# Reading a nanobody interface, mutant by mutant

The target is an ABM domain-containing protein from Gammaproteobacteria: MSNKAVTHIGTLYAKPEHVDNLIQSFEGLKQAAGYISHECFRDLEDSNKLTLVEQWESKRDHENFVNAFSEEVMEQWLGMLSQEGEDSYYEKL

The starting nanobody, numbered sequentially, is: EVQLVESGGGLVQPGGSLRLSCAASGFRLSLRGMSWVRQAPGKGLEWVSYISAAFDHTNYADSVKGRFTISRDNSKNTLYLQMNSLRAEDTASYYCARSIGFSRSFDVWGQGTLVTVSS

A model of the two together, with the target as the first chain:
């Protein structure tokens, strides 16, 4: 059960000067163990608001991906954001 | 090794105050969202409060708003929960927890500290 595939959906708010770099950073997902696919969506009313829909082989695989970043990389990534985002895990029905 | 260790629990009278601490090791507290979560005897887990990474954005359960304050001291790598105007229903084990992302999905938990509010 804990190894079931999951969908992770997150919304990120980019600083205007960093939004393209943030979008480019999502390419790093493709290298992660357990990554299946993702789609990135730009909000129609706020071009700096992005929603990322990700498919993972397990919740644990996504957690491992997040926890593998060095603190320097995580700090730089957080520096591209203008405010806190949001995210959750889902079971695909 | 990533660890969270809570302290500061104890017995307190209704209307009293208590400050809980959560000492973090193995990671920089400022880079992760952190929460306090409580479990009353015989009950399920109840999320209490959250402080974001980098942005110091805070949020609280309605049951504790105006009475509890989450904060952190990055120089001590320690998270705090200031609890004022305590009530009997605040009696619980209090856990600090590290978020994996921005959500209330937690990957690291402390062992908890017991708070008993009783006359």
């Amino acid at each position: 059960m804990s190894n079931k595939a999951v969908t992770h959906i997150g919304t990120l708010y980019a600083k205007p000067e960093h939004v393209d770099n943030l979008i480019q950073s999502f390419e790093g997902l493709k290298q992660a163990a357990g990554y299946i696919s993702h789609e990135c969506f730009r909000d129609l009313e706020d071009s700096n608001k992005l929603t990322l829909v990700e498919q993972w082989e397990s919740k644990r695989d996504h957690e491992n991906f997040v926890n593998a970043f060095s603190e320097e990389v995580m700090e730089q990534w957080l520096g591209m954001l203008s405010q806190e985002g949001e995210d959750s895990y889902y079971e695909k029905l | 090794e990533v660890q969270l260790v809570e302290s500061g629990g104890g017995l307190v009278q209704p209307g009293g105050s208590l400050r809980l601490s959560c000492a973090a090791s193995g990671f920089r507290l400022s880079l992760r969202g952190m929460s306090w979560v409580r479990q009353a005897p015989g009950k399920g887990l109840e999320w209490v409060s959250y402080i974001s990474a980098a942005f110091d954005h805070t949020n609280y359960a309605d049951s504790v708003k105006g009475r509890f304050t989450i904060s952190r001291d990055n120089s001590k790598n320690t998270l705090y929960l200031q609890m004022n105007s305590l009530r009997a229903e605040d009696t619980a084990s209090y856990y600090c927890a590290r978020s994996i992302g921005f959500s209330r999905s937690f990957d690291v938990w402390g062992q908890g500290t017991l708070v008993t509010v009783s006359s």

Nothing here is measured in a lab: the structures are predicted, and every outcome rests on a computed score for the interface.

## CDR1, CDR2 and the middle of CDR3

Problem: How does the starting binder fare with arginine in place of Leu31 (CDR1) and leucine in place of Phe102 (CDR3)?

Solution: The mutant is far inferior by the score and cannot be placed reliably on the target. In the incumbent, the best design so far, Leu31 rests against the target's Glu71 and Glu75, while Phe102 nestles among its Leu12, Trp77, Leu81 and residues 84 to 86. Leucine may fill that site poorly, though either mutation could be responsible.

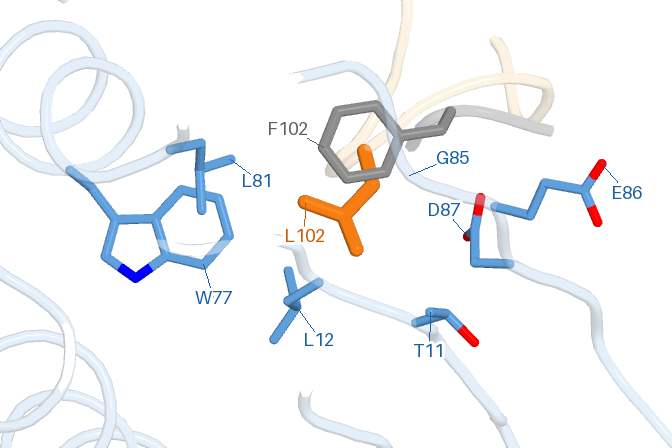
Leucine in place of Phe102 near the target's Leu12, Trp77 and Leu81, with the old side chain gray, the new one orange and target residues blue. Each close-up shows one of several predicted models, with close polar atoms joined by dashes; the text goes by what most predictions agree on, which may be fewer bonds.

Problem: What follows from asparagine in place of Arg28 (CDR1) and methionine in place of Tyr50 (CDR2)?

Solution: The score is essentially unchanged, and the incumbent stays. Position 28 loses its salt bridge to the target's Glu75 and its backbone hydrogen bond to Glu71. Position 50 lets go of the target's Glu84, but the binder's Ser52 gains a hydrogen bond there, perhaps compensating.

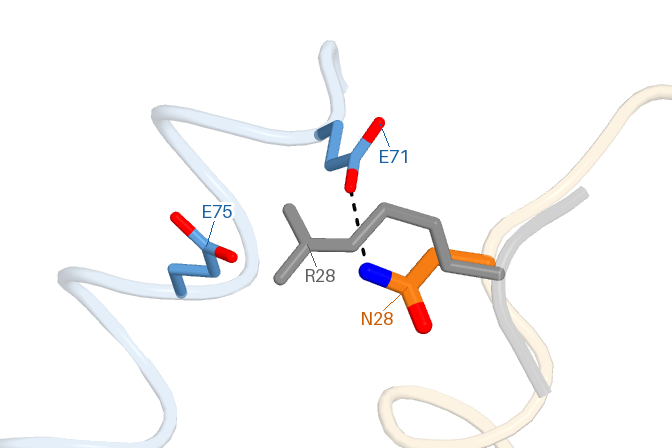
Asparagine in place of Arg28, beside the target's Glu71 and Glu75.

Problem: What about glycine in place of Tyr50 and leucine in place of Ser52, both in CDR2?

Solution: Binding is predicted to be weaker. Glycine gives up tyrosine's hold on the target's Glu84, although the binder's His57 now bonds to it. Leu52 touches that glutamate but lacks the hydroxyl that may have compensated in the previous mutant.

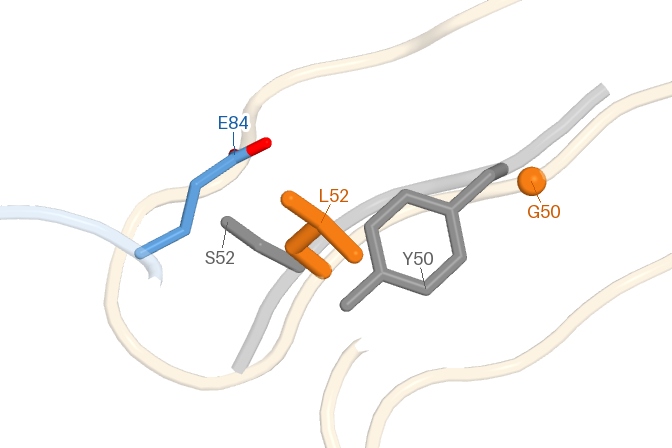
Glycine in place of Tyr50 and leucine in place of Ser52, around the target's Glu84.

Problem: How does glutamate in place of Arg28 combine with leucine in place of Phe102?

Solution: This mutant is predicted to bind far more weakly. Glu28 loses the salt bridge and brings negative charge near the target's Glu71. Leu102 touches only the target's Asp87, and the binder's Ser103 loses its backbone hydrogen bond to that residue. Both repulsion and a vacated hydrophobic site are plausible causes.

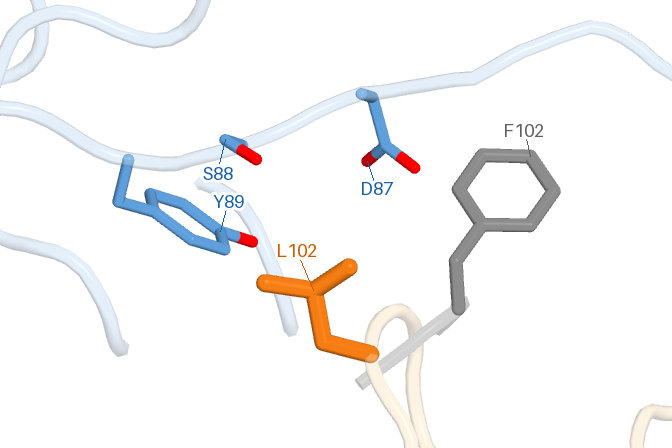
Leucine in place of Phe102 near the target's Asp87, Ser88 and Tyr89, with the old binder laid onto the new pose.

## CDR3 and the neighboring loops

Problem: Within CDR3, what comes of valine in place of Ile100 and glycine in place of Ser105?

Solution: The result is inferior by the score. Valine keeps the target's Glu63 and Val66 but no longer reaches Tyr89. Glycine also loses Tyr89, along with serine's hydrogen bond to the target's Lys59. Shortening both side chains probably leaves this patch too bare.

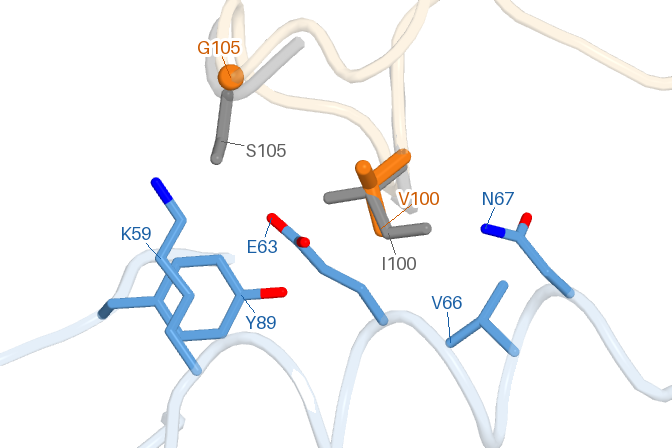
Valine in place of Ile100 and glycine in place of Ser105, with the target's Lys59, Glu63, Val66 and Tyr89.

Problem: What happens with lysine in place of Leu31 and tyrosine in place of Phe55 (CDR2)?

Solution: Predicted binding is much weaker, and no dependable pose emerges. The incumbent's Phe55 lies against the target's Leu81, Gln83 and Glu84. A positive charge at binder position 31 looks suited to the glutamates opposite, yet neither mutant carrying one has benefited. The contacts cannot say why.

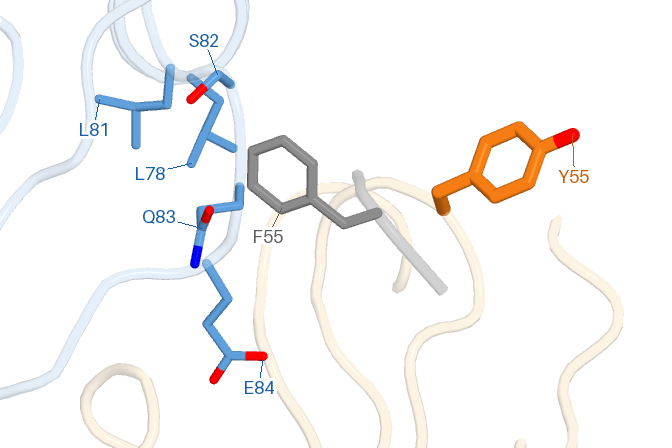
Tyrosine in place of Phe55, laid onto the earlier design's pose beside the target's Leu81, Gln83 and Glu84.

Problem: How about tyrosine in place of Leu31 and glutamine in place of Ser105?

Solution: By the score, the mutant is inferior. Gln105 preserves serine's contacts, and Tyr31 adds the target's Met74 and Leu78. However, the binder's Arg28 loses its salt bridge and backbone hydrogen bond. The ring may displace CDR1, although losing those bonds was tolerated earlier, so the explanation is incomplete.

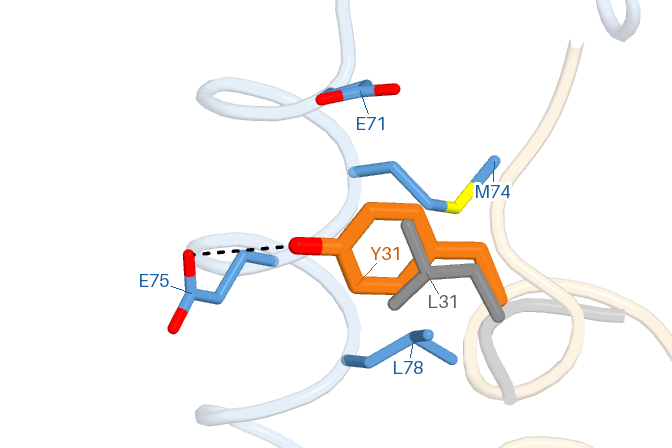
Tyrosine in place of Leu31, among the target's Glu71, Met74, Glu75 and Leu78.

Problem: What is the effect of aspartate in place of His57 (CDR2) and leucine in place of Gly101 (CDR3)?

Solution: The mutant is predicted to bind more tightly and becomes the incumbent. Glycine only grazed the target's Asp87, whereas leucine sits against both it and Val66. Histidine hardly met the target's Glu84, and aspartate puts a like charge nearby. The added nonpolar contact seems the likelier benefit, though neither mutation is tested alone.

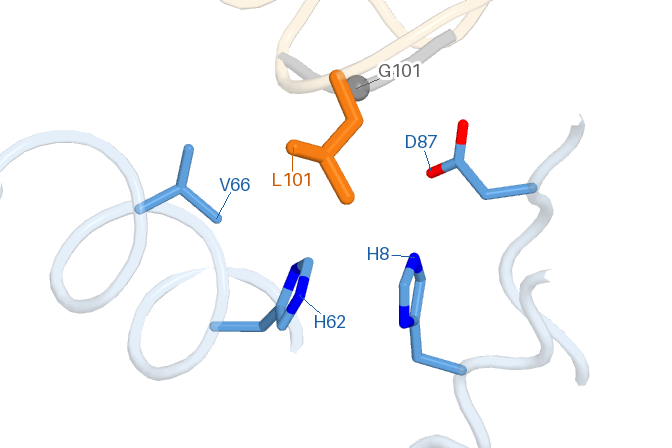
Leucine in place of Gly101, near the target's Val66 and Asp87.

Problem: On this incumbent, what follows from valine in place of Ala54 (CDR2) and tyrosine in place of Ser105?

Solution: The pair is superior by the score, and both are carried forward. Valine settles against the target's Leu78, which alanine merely brushed. Tyrosine extends serine's contact with the target's Tyr89 to Lys59 and Ser88. Each plausibly buries more surface.

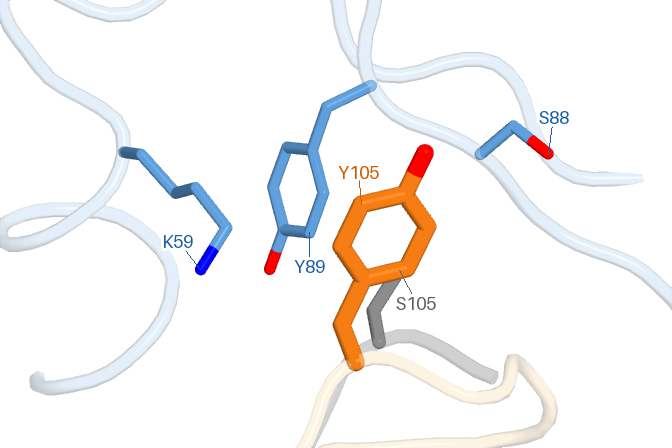
Tyrosine in place of Ser105, with the target's Lys59, Ser88 and Tyr89.

Problem: How do asparagine in place of Phe102 and tryptophan in place of Tyr105 fare?

Solution: Weaker binding is predicted. Trp105 still covers the target's Lys59 and Tyr89 and hydrogen bonds to Ser88. Asn102 keeps the backbone bond to the target's Asp87 but abandons Leu12, Trp77 and Leu81. A small polar amide is probably a poor match for those hydrophobic residues.

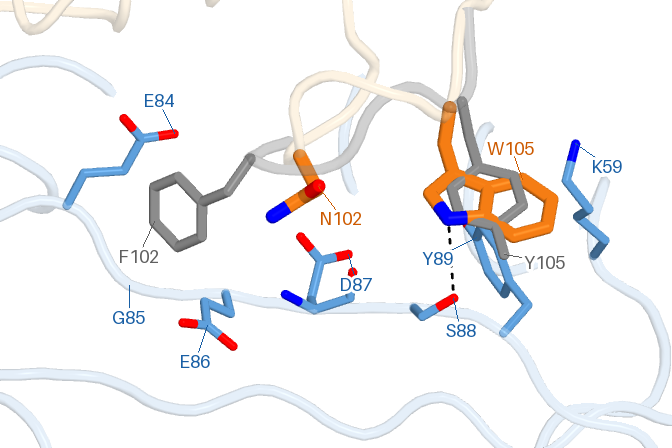
Asparagine in place of Phe102 and tryptophan in place of Tyr105, along the target's Glu84 to Tyr89 and Lys59.

## The target's Asn67 and its surroundings

Problem: What comes of alanine in place of Arg32 (CDR1) and isoleucine in place of Leu101?

Solution: The score marks this mutant as far inferior. Alanine cannot make arginine's hydrogen bond to the target's Asn67. Position 101 shifts from the target's Asp87 to Val66, and the binder's Phe102 trades Trp77 for Leu78. The lost bond may matter, as may isoleucine's different branching.

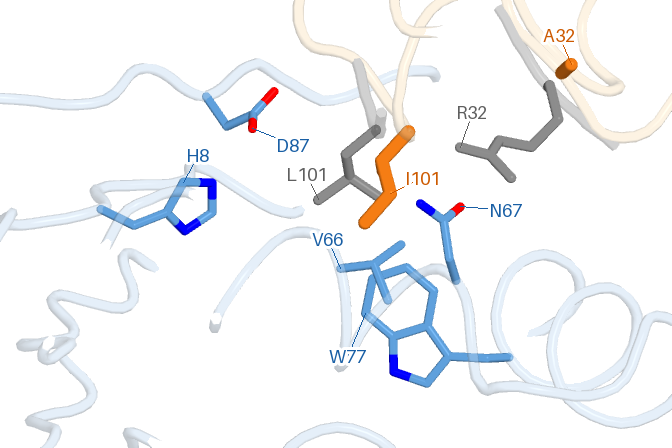
Alanine in place of Arg32 and isoleucine in place of Leu101, with the target's Val66, Asn67, Trp77 and Asp87.

Problem: And glutamine in place of Arg32, with proline in place of Tyr50?

Solution: The mutant is predicted to bind much more weakly, and its position is uncertain. The replaced residues bonded to the target's Asn67 and Glu84, respectively. Glutamine is shorter than arginine and uncharged, while proline could distort the binder's strand.

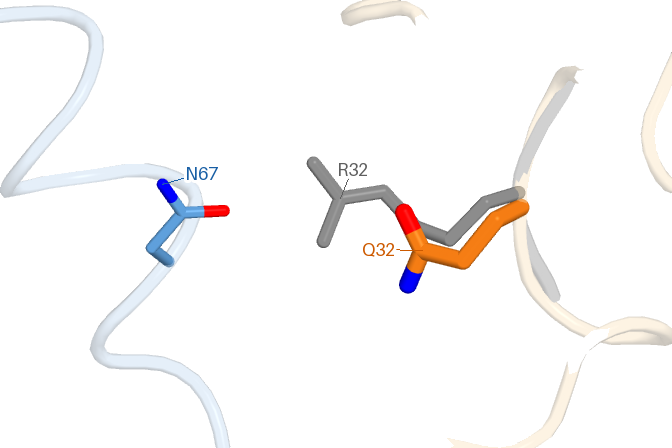
Glutamine in place of Arg32, laid onto the earlier design's pose near the target's Asn67.

## Along the target's Trp77 to Tyr89

Problem: What happens with asparagine in place of Phe55 and lysine in place of Arg104 (CDR3)?

Solution: Predicted binding tightens, making this the new incumbent. Lysine hydrogen bonds to the target's Ser88, where arginine had no lasting partner. Asn55 only skims the loop that phenylalanine covered, but CDR2 resettles: Val54 moves from the target's Leu78 to Leu81, Ala53 takes up Leu78, and Ser52 bonds to Glu84. These gains may outweigh the lost ring.

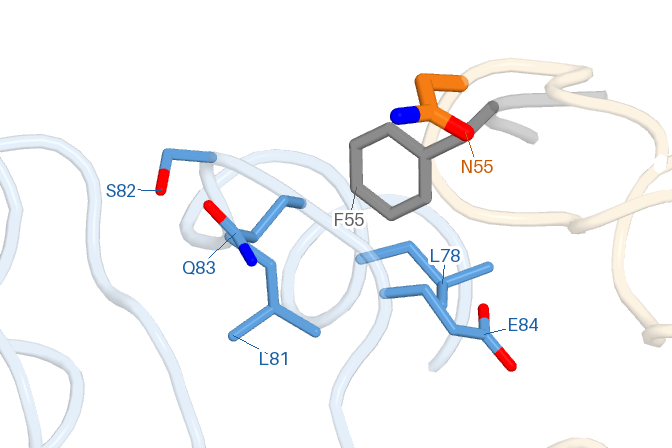
Asparagine in place of Phe55, beside the target's Leu78 and Leu81 to Glu84.

Problem: In CDR3, how do lysine in place of Arg98 and tyrosine in place of Leu101 perform?

Solution: They prove inferior by the score. Lys98 retains the bond to the target's Asn67, and Tyr101 adds His8, Leu12 and Val66 to leucine's Trp77 and Asp87. Meanwhile the binder's Arg32 leaves Asn67 for the backbone of the target's Val66. The ring may crowd the site despite touching more of it.

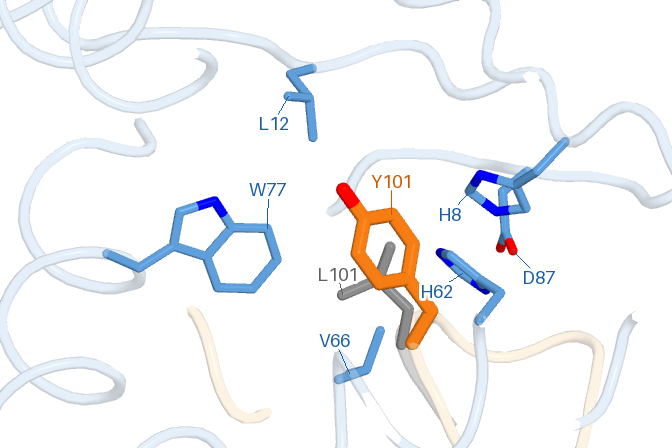
Tyrosine in place of Leu101, among the target's His8, Leu12, Val66, Trp77 and Asp87.

Problem: What about arginine in place of Phe27 (CDR1) and asparagine in place of Val54?

Solution: Much weaker binding is predicted, without a trustworthy pose. Val54 lay against the target's Leu81 and Gln83, where a polar amide may fit badly. Phe27 scarcely reached the target's Glu71, so any cost there might involve the shape of CDR1.

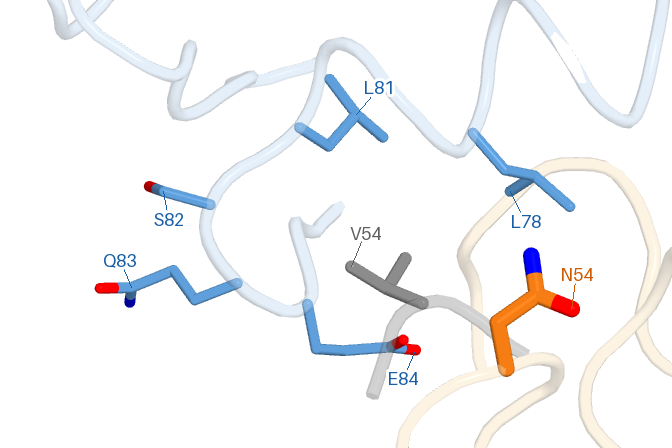
Asparagine in place of Val54, laid onto the earlier design's pose near the target's Leu81 and Gln83.

Problem: What follows from glutamine in place of Val54 and lysine in place of Phe102?

Solution: This mutant is far inferior by the score and finds no convincing placement. Both original side chains touched the target's Leu81. Burying an amide and a charge in that nonpolar setting would probably be costly.

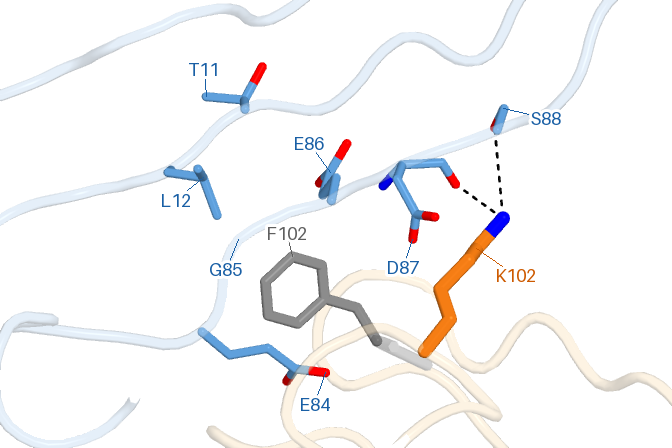
Lysine in place of Phe102, with the target's Leu12 and Glu84 to Ser88.

Problem: How does the incumbent respond to glycine in place of Leu101 and serine in place of Tyr105?

Solution: Restoring these starting residues weakens predicted binding. Glycine loses the target's Trp77 and hardly meets Asp87. Serine gives up tyrosine's close contact with the target's Ser88 and Tyr89, including a hydrogen bond to the Tyr89 backbone. The binder's Lys104 also releases Ser88. The larger side chains appear useful, at least together.

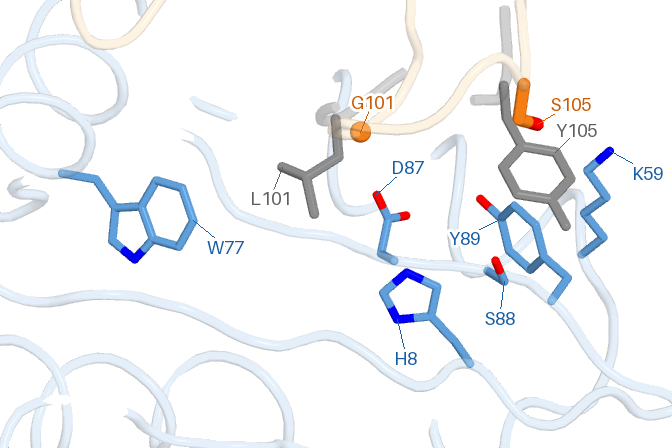
Glycine in place of Leu101 and serine in place of Tyr105, with the target's Trp77, Asp87, Ser88 and Tyr89.

## What the target asks of a binder

The best design carries Val54, Asn55, Asp57, Leu101, Lys104 and Tyr105. It is far superior to the start by the score, with a confidently predicted interface.

Its sequence is: EVQLVESGGGLVQPGGSLRLSCAASGFRLSLRGMSWVRQAPGKGLEWVSYISAVNDDTNYADSVKGRFTISRDNSKNTLYLQMNSLRAEDTASYYCARSILFSKYFDVWGQGTLVTVSS

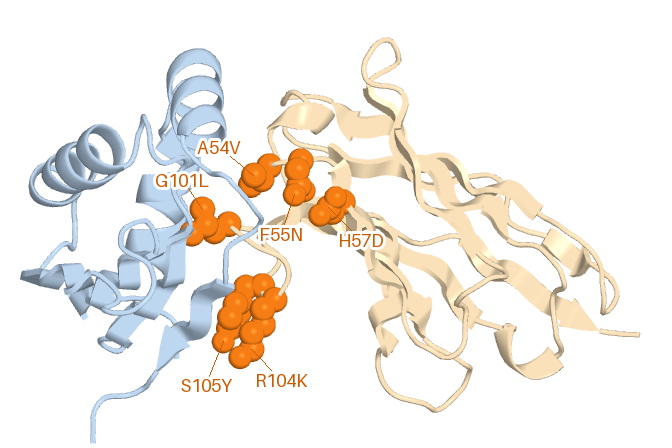
The final complex, with the target pale blue, the binder pale orange and side chains that differ from the start as orange spheres.

Because mutations came in pairs, advice on single positions is an inference. In CDR3, the predictions favor Phe102 against the target's Leu12 and Leu81, Leu101 against its Trp77 and Asp87, and Ile100 beside its Glu63. They also favor Lys104 and Tyr105 along the target's Ser88 and Tyr89.

In CDR2, they favor a small hydrophobic residue at 54 against the target's Leu81, and hydroxyl groups at 50 and 52 facing its Glu84, though Tyr50 appears replaceable. Position 55 needs no ring. Leu31 and Arg28 face the target's Glu71 and Glu75, while Arg32, Arg98 and Asp107 hydrogen bond to its Asn67.

The predictions argue against replacing Phe102, Arg32 or Leu31, and against polar amides at 54, negative charge at 28, or glycine or proline at 50. They favor side chains that fill the space beside the target's hydrophobic residues while leaving neighboring hydrogen bonds in place.